# Reading a Binding Site on a Bacterial Carbonic Anhydrase

An aspartate on a helix is the most distinctive residue of this site. It carries a negative charge, has a second acid beside it in the sequence, and lies close to a surface that is largely greasy. A binder here has to satisfy that charge while also covering the oily ground nearby.

The target is a bacterial carbonic anhydrase, an enzyme that interconverts carbon dioxide and bicarbonate; the sequence shown may be one domain of it. The binder is a 64-residue miniprotein. Every structure and every outcome below is computed, and none has been checked by a binding experiment.

Target sequence: MKDIERFIAGFRRFREDYFGSEYSPFEHLKQGQSPKTMIIGCSDSRVDPAILTDCAPGDIFTVRNVANLVPPFEENGGLHGVSAALEFAVCHLGVEHIIVLGHSQCGGINALMKGTCGCKGGGFISRWMSIATPARERVLAELPEKDTALQQRAAEQAAILLSLENLHSFPWIDERVVRGELTLHGWYFDISAGELLEYRSETGLFEKVSK

Starting binder sequence: RRYDEIREEIYERRYERFERIIRQLRPDAKTNPNDDDELRLFLVRFFMWLLRKYRRRLRRRRRR

This is the structural model for those sequences.
Amino acid sequence: MKDIERFIAGFRRFREDYFGSEYSPFEHLKQGQSPKTMIIGCSDSRVDPAILTDCAPGDIFTVRNVANLVPPFEENGGLHGVSAALEFAVCHLGVEHIIVLGHSQCGGINALMKGTCGCKGGGFISRWMSIATPARERVLAELPEKDTALQQRAAEQAAILLSLENLHSFPWIDERVVRGELTLHGWYFDISAGELLEYRSETGLFEKVSK
Amino acid sequence: RRYDEIREEIYERRYERFERIIRQLRPDAKTNPNDDDELRLFLVRFFMWLLRKYRRRLRRRRRR
């Protein structure tokens, strides 16, 4: 109950800040939202996209899942919340940017690399993480087995690139990217360093975002 | 315009650039090994593999 009471108190402060004056930041949003950017992030409690980017309400359209993954396009595929969110953001809202936001010390990637994680009777994490199996397979084939930290970091960054490739498998995304109407971005937040890196397709690296 | 041709031109430029990066890294990696160099080489190879996958999807579409 202590956490629940704290969260209710937090909402009271939010209400005071956003609805307590004659001017309300939510006034424009009462009729709907119009973000230009979608962020696909991880459920990890340390990497909330809105906090990380210092966003106001309405600035971003967000989906979060284990390991910030995008499954490939499947016409008759399973029920994926991220795929539904993509269709809404791209086709209905008309976003101009999609960011895949990954991070260091990712628990889903760790579970993928070790081969197991979860509860008795579960299996949901391993089935979901199988989207990133190609990243695991190539890390194990190409990097030293004894350097598990390097393998983890490589798998984390490769999974971002794989999610970006899977975005191109959605026809209405790929068309908009080629037309210049939609830009895709890969970001990597290094928790230990406090650094945000962006993928540069020109160099093949994640590089610090600098002023 | 012919968007499939634009996609093929982008693919070819990126693939050739990354082949050059790999050639530059491979000889020096033996004499100056560090985690950053190994990570860079891996990611460039991984991205080249993804580019080949994208190209194959384009070619299947053109055969239809």

The aspartate is D174 of the target, followed by E175 and, a little further on, V178. The greasy ground includes the target's A154, A158, L161 and L162, with E165 and H168 beyond them. Two binder helices cover the site. On helix 1 of the starting design, Y3 and R7 sit near V178, and R7 also forms a salt bridge with D174. On helix 2, F42, F46 and L50 cover much of the greasy surface, while Y54 hydrogen-bonds to D174 and R57 pairs with E165.

Each candidate below changes one or two binder residues in the template, which is the best design so far.

## 1. R14Q and K53E

The edits are R14Q on helix 1 and K53E on helix 2. Together they are predicted to be neutral, and the template stays as it is. In the template, R14 only grazes the target's S201, and K53 does little more at L162 and E165. The replacements make no lasting contact at all. Side chains that contribute so little probably have little to lose, even when a positive charge becomes a negative one.

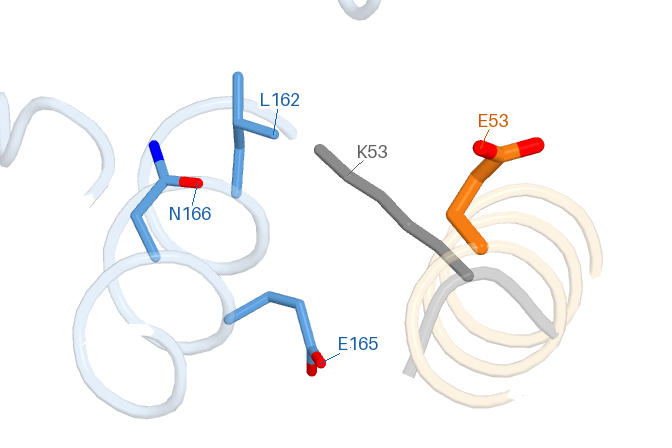
Close-up of K53E, with the old side chain gray, the new one orange, and the target's L162, E165 and N166 blue. The close-ups each come from a single predicted structure, whose polar contacts are dashed; the text counts only contacts that most of the models share.

## 2. R7A

The edit is R7A, on helix 1. It is predicted to be beneficial, and the edited design becomes the template. On paper this looks like a sacrifice: R7 gives up its salt bridge with the target's D174 and its packing on V178, and A7 touches V178 only lightly. But the neighboring Y3 now hydrogen-bonds to D174 and packs against D174 and E175. A likely reading is that the smaller side chain leaves room for the tyrosine to take over the acid.

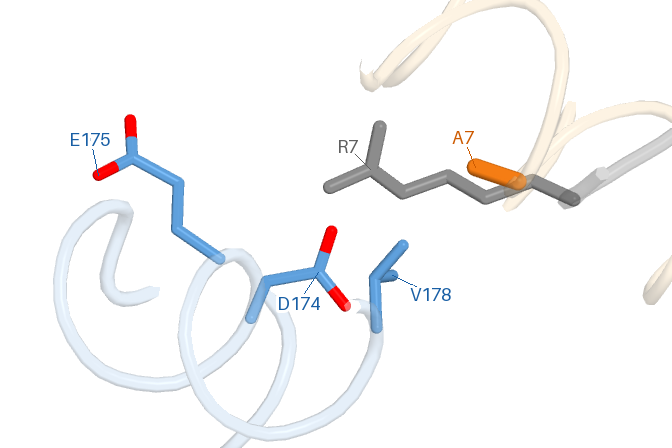
Close-up of R7A, with the target's D174, E175 and V178.

## 3. Y54R

The edit is Y54R, on helix 2. Predicted binding is weaker, so the template is kept. Y54 packs on the target's H168 and D174 and hydrogen-bonds to D174. R54 turns to a different acid, forming a salt bridge with E165 while still packing on H168. The new charge pair apparently does not repay the lost contact with D174.

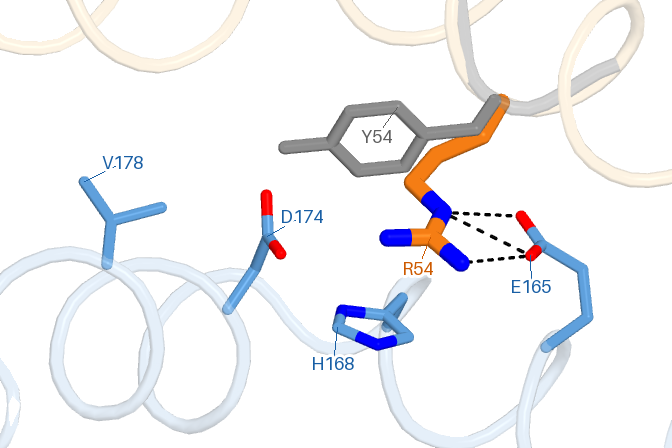
Close-up of Y54R, with the target's E165, H168, D174 and V178.

## 4. L50H

The edit is L50H, on helix 2. The model gives a predicted loss, and the template does not change. L50 packs on the target's L161, L162 and E165; H50 keeps the last two but drops L161. Histidine is more polar than leucine, which probably suits this greasy patch less well. A new salt bridge between the binder's R61 and D174 does not make up the difference.

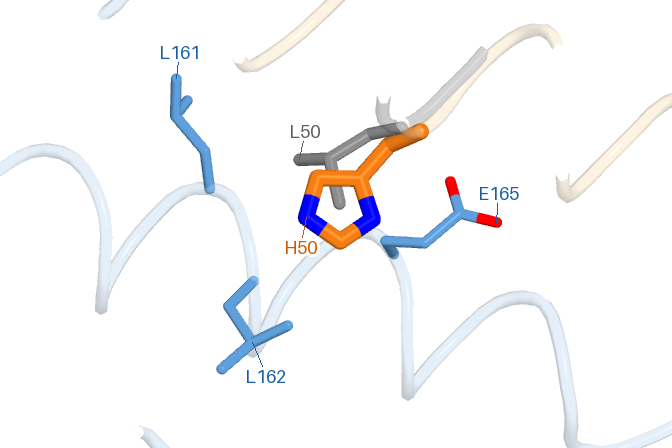
Close-up of L50H, with the target's L161, L162 and E165.

## 5. Y54M

The edit is Y54M, at a position already tried with arginine. This candidate is less likely to bind, by the model, and the template stands. M54 packs on the target's E165 and H168 but loses both the packing and the hydrogen bond at D174. Methionine is greasy and has no hydroxyl group, so it probably cannot replace what tyrosine offers the acid.

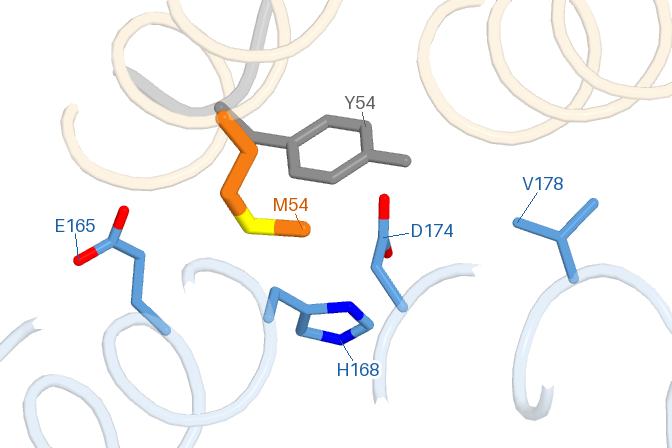
Close-up of Y54M, with the target's E165, H168, D174 and V178.

## 6. L43A and R64A

The edits are L43A on helix 2 and R64A at the binder's tail. Together they bring a large predicted loss, and the template is retained. L43 packs on the target's Q157, while A43 makes only slight contact with L161 and G204. R64 has no steady contact before or after its edit. Suspicion therefore falls on the shortened side chain at 43, although the two edits were never separated. A new salt bridge from the binder's E38 to K146 does not rescue the design.

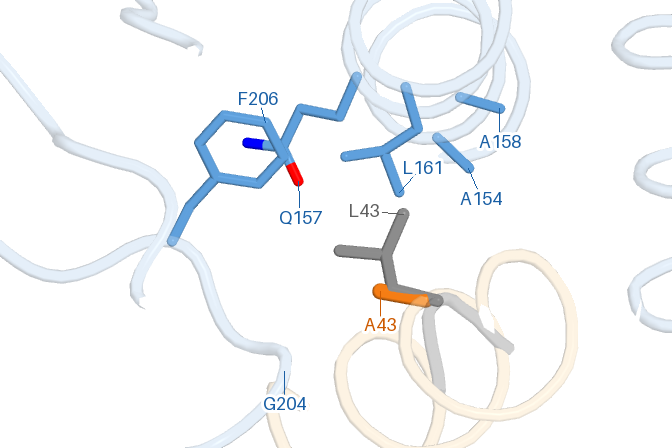
Close-up of L43A, with the target's A154, Q157, A158, L161, G204 and F206.

## 7. Y3F

The edit is Y3F, on helix 1. Predicted affinity is lower, and the template remains in place. This is a clean comparison, because the two side chains differ by a single hydroxyl group. F3 still packs on the target's D174, E175 and V178, but the hydrogen bond to D174 is gone. That bond is the likeliest source of the loss, even though the binder's R61 now forms a salt bridge with the same acid.

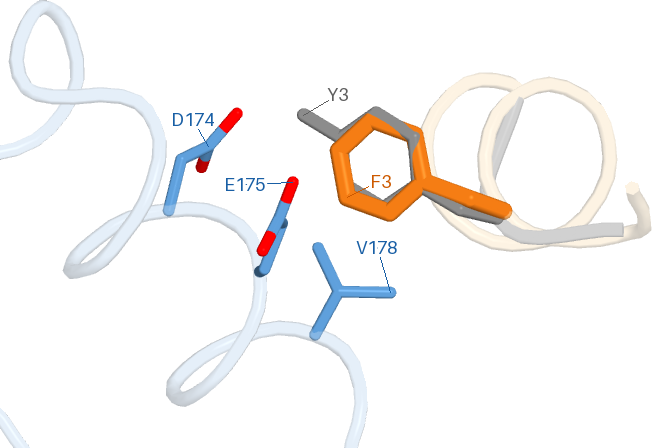
Close-up of Y3F, with the target's D174, E175 and V178.

## 8. F42W

The edit is F42W, on helix 2. It is predicted to be neutral, and the template carries on. W42 preserves all of F42's packing, on the target's R138, V139, E142, L143, A154 and A158, and adds a hydrogen bond to E142. The larger aromatic ring evidently fits in the model, but the extra bond earns no clear predicted advantage.

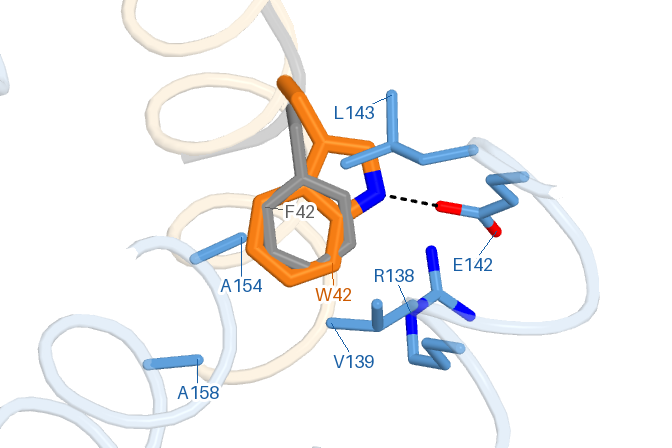
Close-up of F42W, with the target's R138, V139, E142, L143, A154 and A158.

## 9. A7G and Y54V

The edits are A7G on helix 1 and Y54V on helix 2. As a pair they are predicted to be strongly deleterious, and the template is unchanged. V54 packs only on the target's E165, losing H168 and D174, and G7 has no steady contact. Y3 also loses its packing on E175 and V178. Valine is smaller than tyrosine and cannot hydrogen-bond through its side chain, which probably hurts. Glycine tends to loosen helices, so it may share the blame.

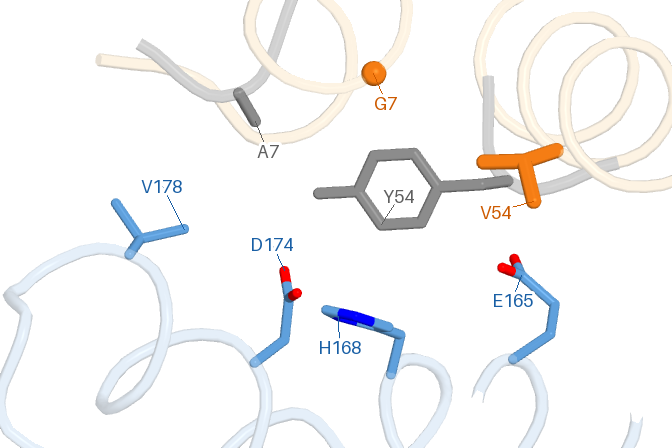
Close-up of Y54V and A7G, with the target's E165, H168, D174 and V178.

## 10. R57I

The edit is R57I, on helix 2. By the model it makes no real difference, and the template holds. I57 gives up the salt bridge with the target's E165 but still packs on S169. Meanwhile, the binder's R61 gains a salt bridge with D174 and I10 packs on V178. These gains may offset the lost charge pair.

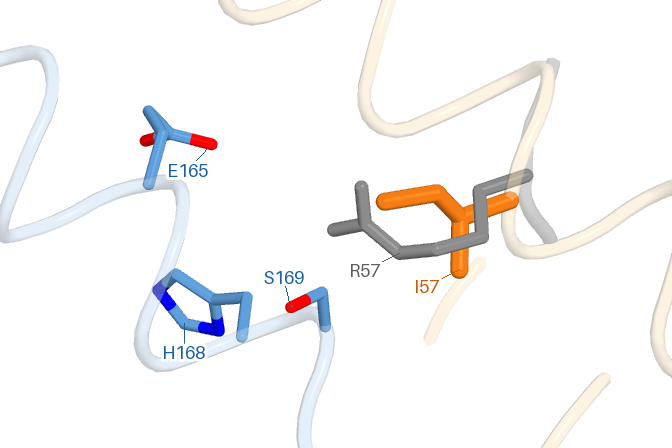
Close-up of R57I, with the target's E165, H168 and S169.

## 11. I6L and R61W

The edits are I6L on helix 1 and R61W near the end of helix 2. Predicted binding is stronger, and this candidate becomes the template. L6 packs on the target's V178 just as I6 did. R61 had hydrogen-bonded to the backbone of S169 and packed on P171; W61 drops that bond but packs on S169, P171 and D174. The broad aromatic surface is a plausible source of the gain, though the two edits were not tested apart.

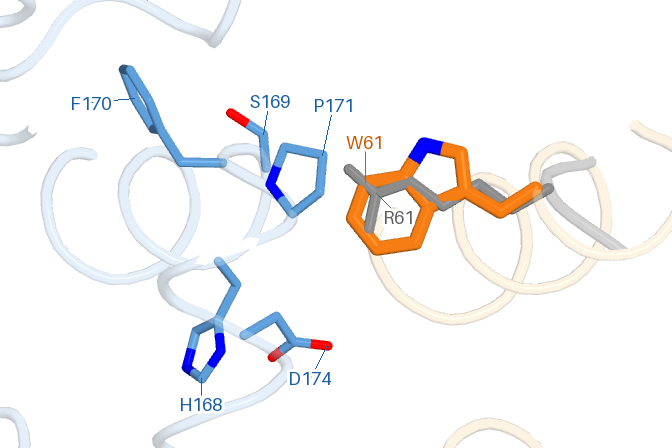
Close-up of R61W, with the target's H168, S169, F170, P171 and D174.

## 12. L39V and L50T

The edits are L39V and L50T, both on helix 2. The pair is predicted to be deleterious, so the template stays. V39 moves from the target's R153 and A154 to L150. T50 keeps only E165, losing L161 and L162. Threonine is smaller and more polar than leucine, a probable handicap on greasy ground, but the share owed to each edit is unknown.

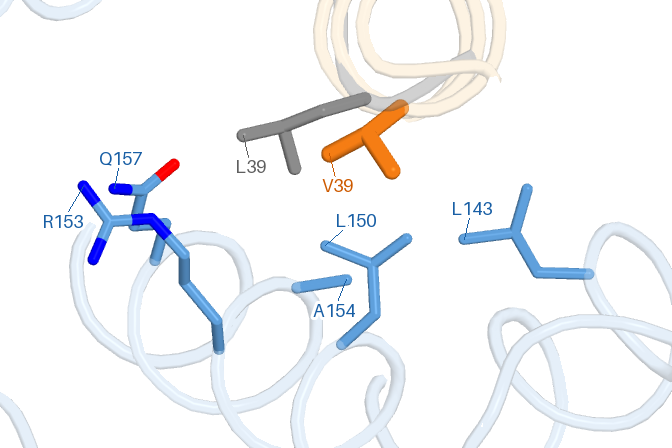
Close-up of L39V, with the target's L143, L150, R153, A154 and Q157.

## 13. F42Y

The edit is F42Y, on helix 2. The prediction is neutral, and the template is untouched. Y42 keeps all of the packing made by F42 and adds a hydrogen bond to the backbone of the target's A135. As with tryptophan here, the aromatic packing survives, which may be why little changes.

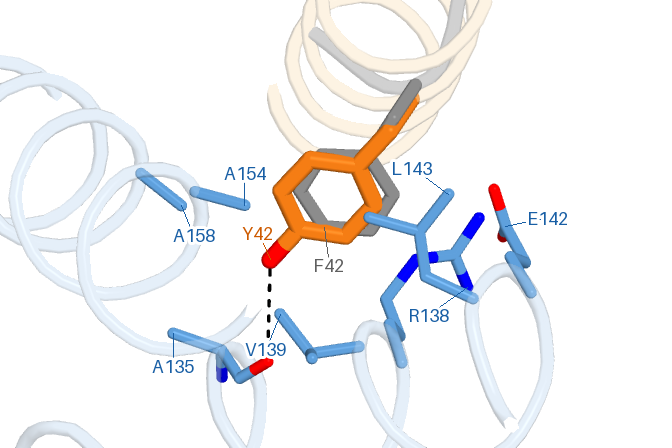
Close-up of F42Y, with the target's A135, R138, V139, E142, L143, A154 and A158.

## 14. A7D

The edit is A7D, on helix 1. It is predicted to be deleterious by a wide margin, and the template is kept. D7 has no steady contact, the binder shifts in its modelled position, and Y3 loses its hydrogen bond to the target's D174 along with its packing on D174 and E175. Adding a negative charge near two acids probably causes repulsion.

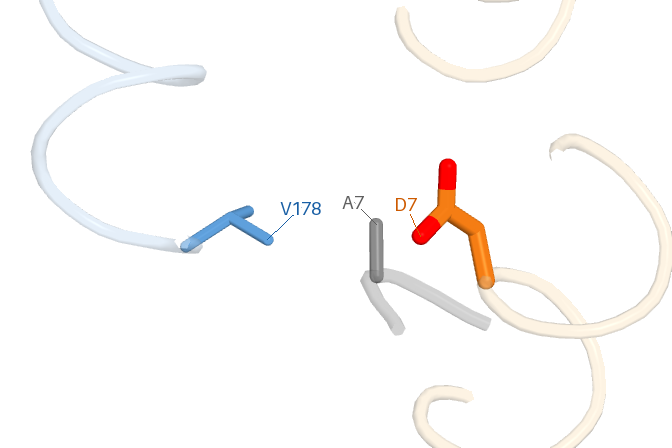
Close-up of A7D, with the target's V178.

## 15. R40H

The edit is R40H, on helix 2. It brings a predicted gain, and the edited design is the new template. H40 still packs on the target's L205 and adds a hydrogen bond to the backbone of T203. That bond may help, but it is not a full explanation: R40 made the same one in the first candidate, without a predicted benefit.

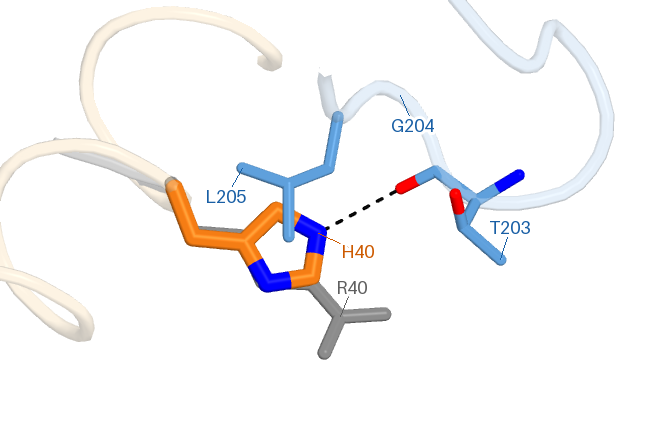
Close-up of R40H, with the target's T203, G204 and L205.

## 16. I10L

The edit is I10L, on helix 1. Predicted affinity is about the same, and the template does not move. Both side chains pack on the target's V178. They are equally greasy in character and equal in size, so a near-even result is unsurprising.

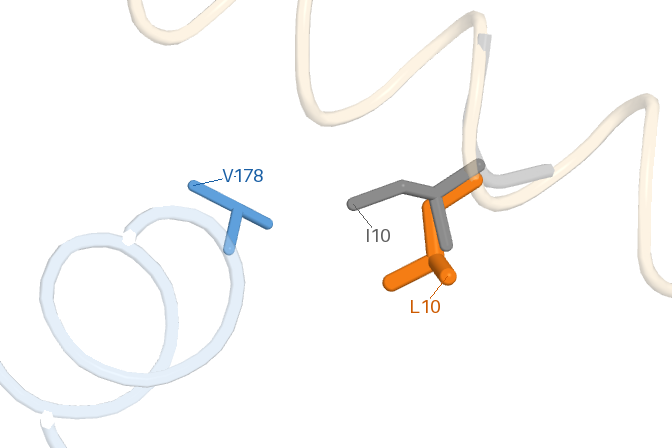
Close-up of I10L, with the target's V178.

## 17. W49Y

The edit is W49Y, on helix 2. The model sees no meaningful change, and the template is left alone. Y49 packs on the target's P134 and R138, as W49 did. An aromatic ring of either size seems to serve here.

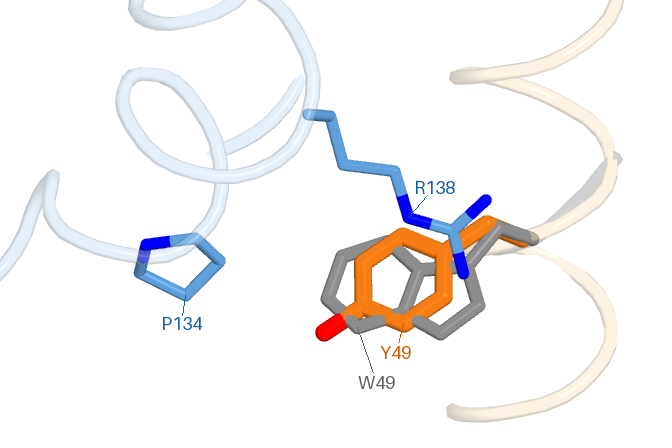
Close-up of W49Y, with the target's P134 and R138.

## The final design

The best design overall is the template set by R40H, which also carries R7A, I6L and R61W. It is predicted to bind far better than the starting design, and the model is confident in its interface.

Final binder sequence: RRYDELAEEIYERRYERFERIIRQLRPDAKTNPNDDDELHLFLVRFFMWLLRKYRRRLRRWRRR

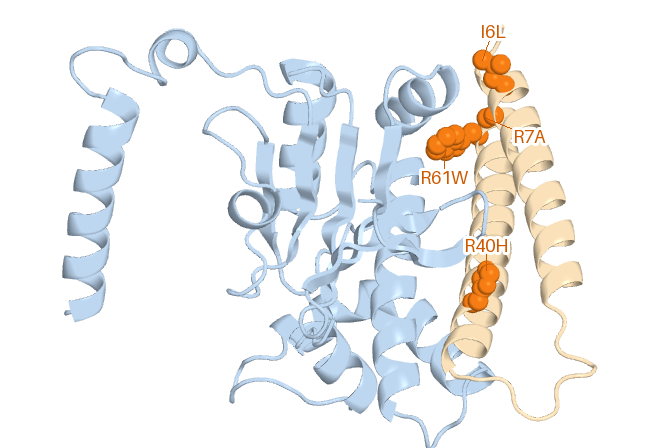
The whole final complex, with the target pale blue, the binder pale orange, and the side chains that differ from the start shown as orange spheres.

## What this target wants from a binder

The predictions favor tyrosines facing D174. At position 3, removing the hydroxyl alone costs predicted affinity. At 54, arginine and methionine both fall short, and valine does too, though it was tried alongside A7G. Position 7, between them and the acids, favors a small, neutral alanine over arginine and especially over aspartate; glycine was never tested there alone.

Along the greasy stretch, the predictions favor leucine at 50, where histidine does worse and threonine, paired with L39V, does too. Leucine at 43 also looks worth keeping, with the caution that its loss was tested only alongside R64A. Position 42 wants an aromatic side chain, and phenylalanine, tyrosine and tryptophan all serve. Position 49 accepts tryptophan or tyrosine, and position 10 accepts isoleucine or leucine against V178.

At the edges, histidine is favored over arginine at 40, and tryptophan at 61 looks promising, though it arrived with I6L. The salt bridge from 57 to E165 appears dispensable. What to avoid is clearest around D174: added negative charge, and side chains at 3 or 54 that abandon the hydrogen bond to it. A new salt bridge elsewhere did not reliably compensate in these predictions.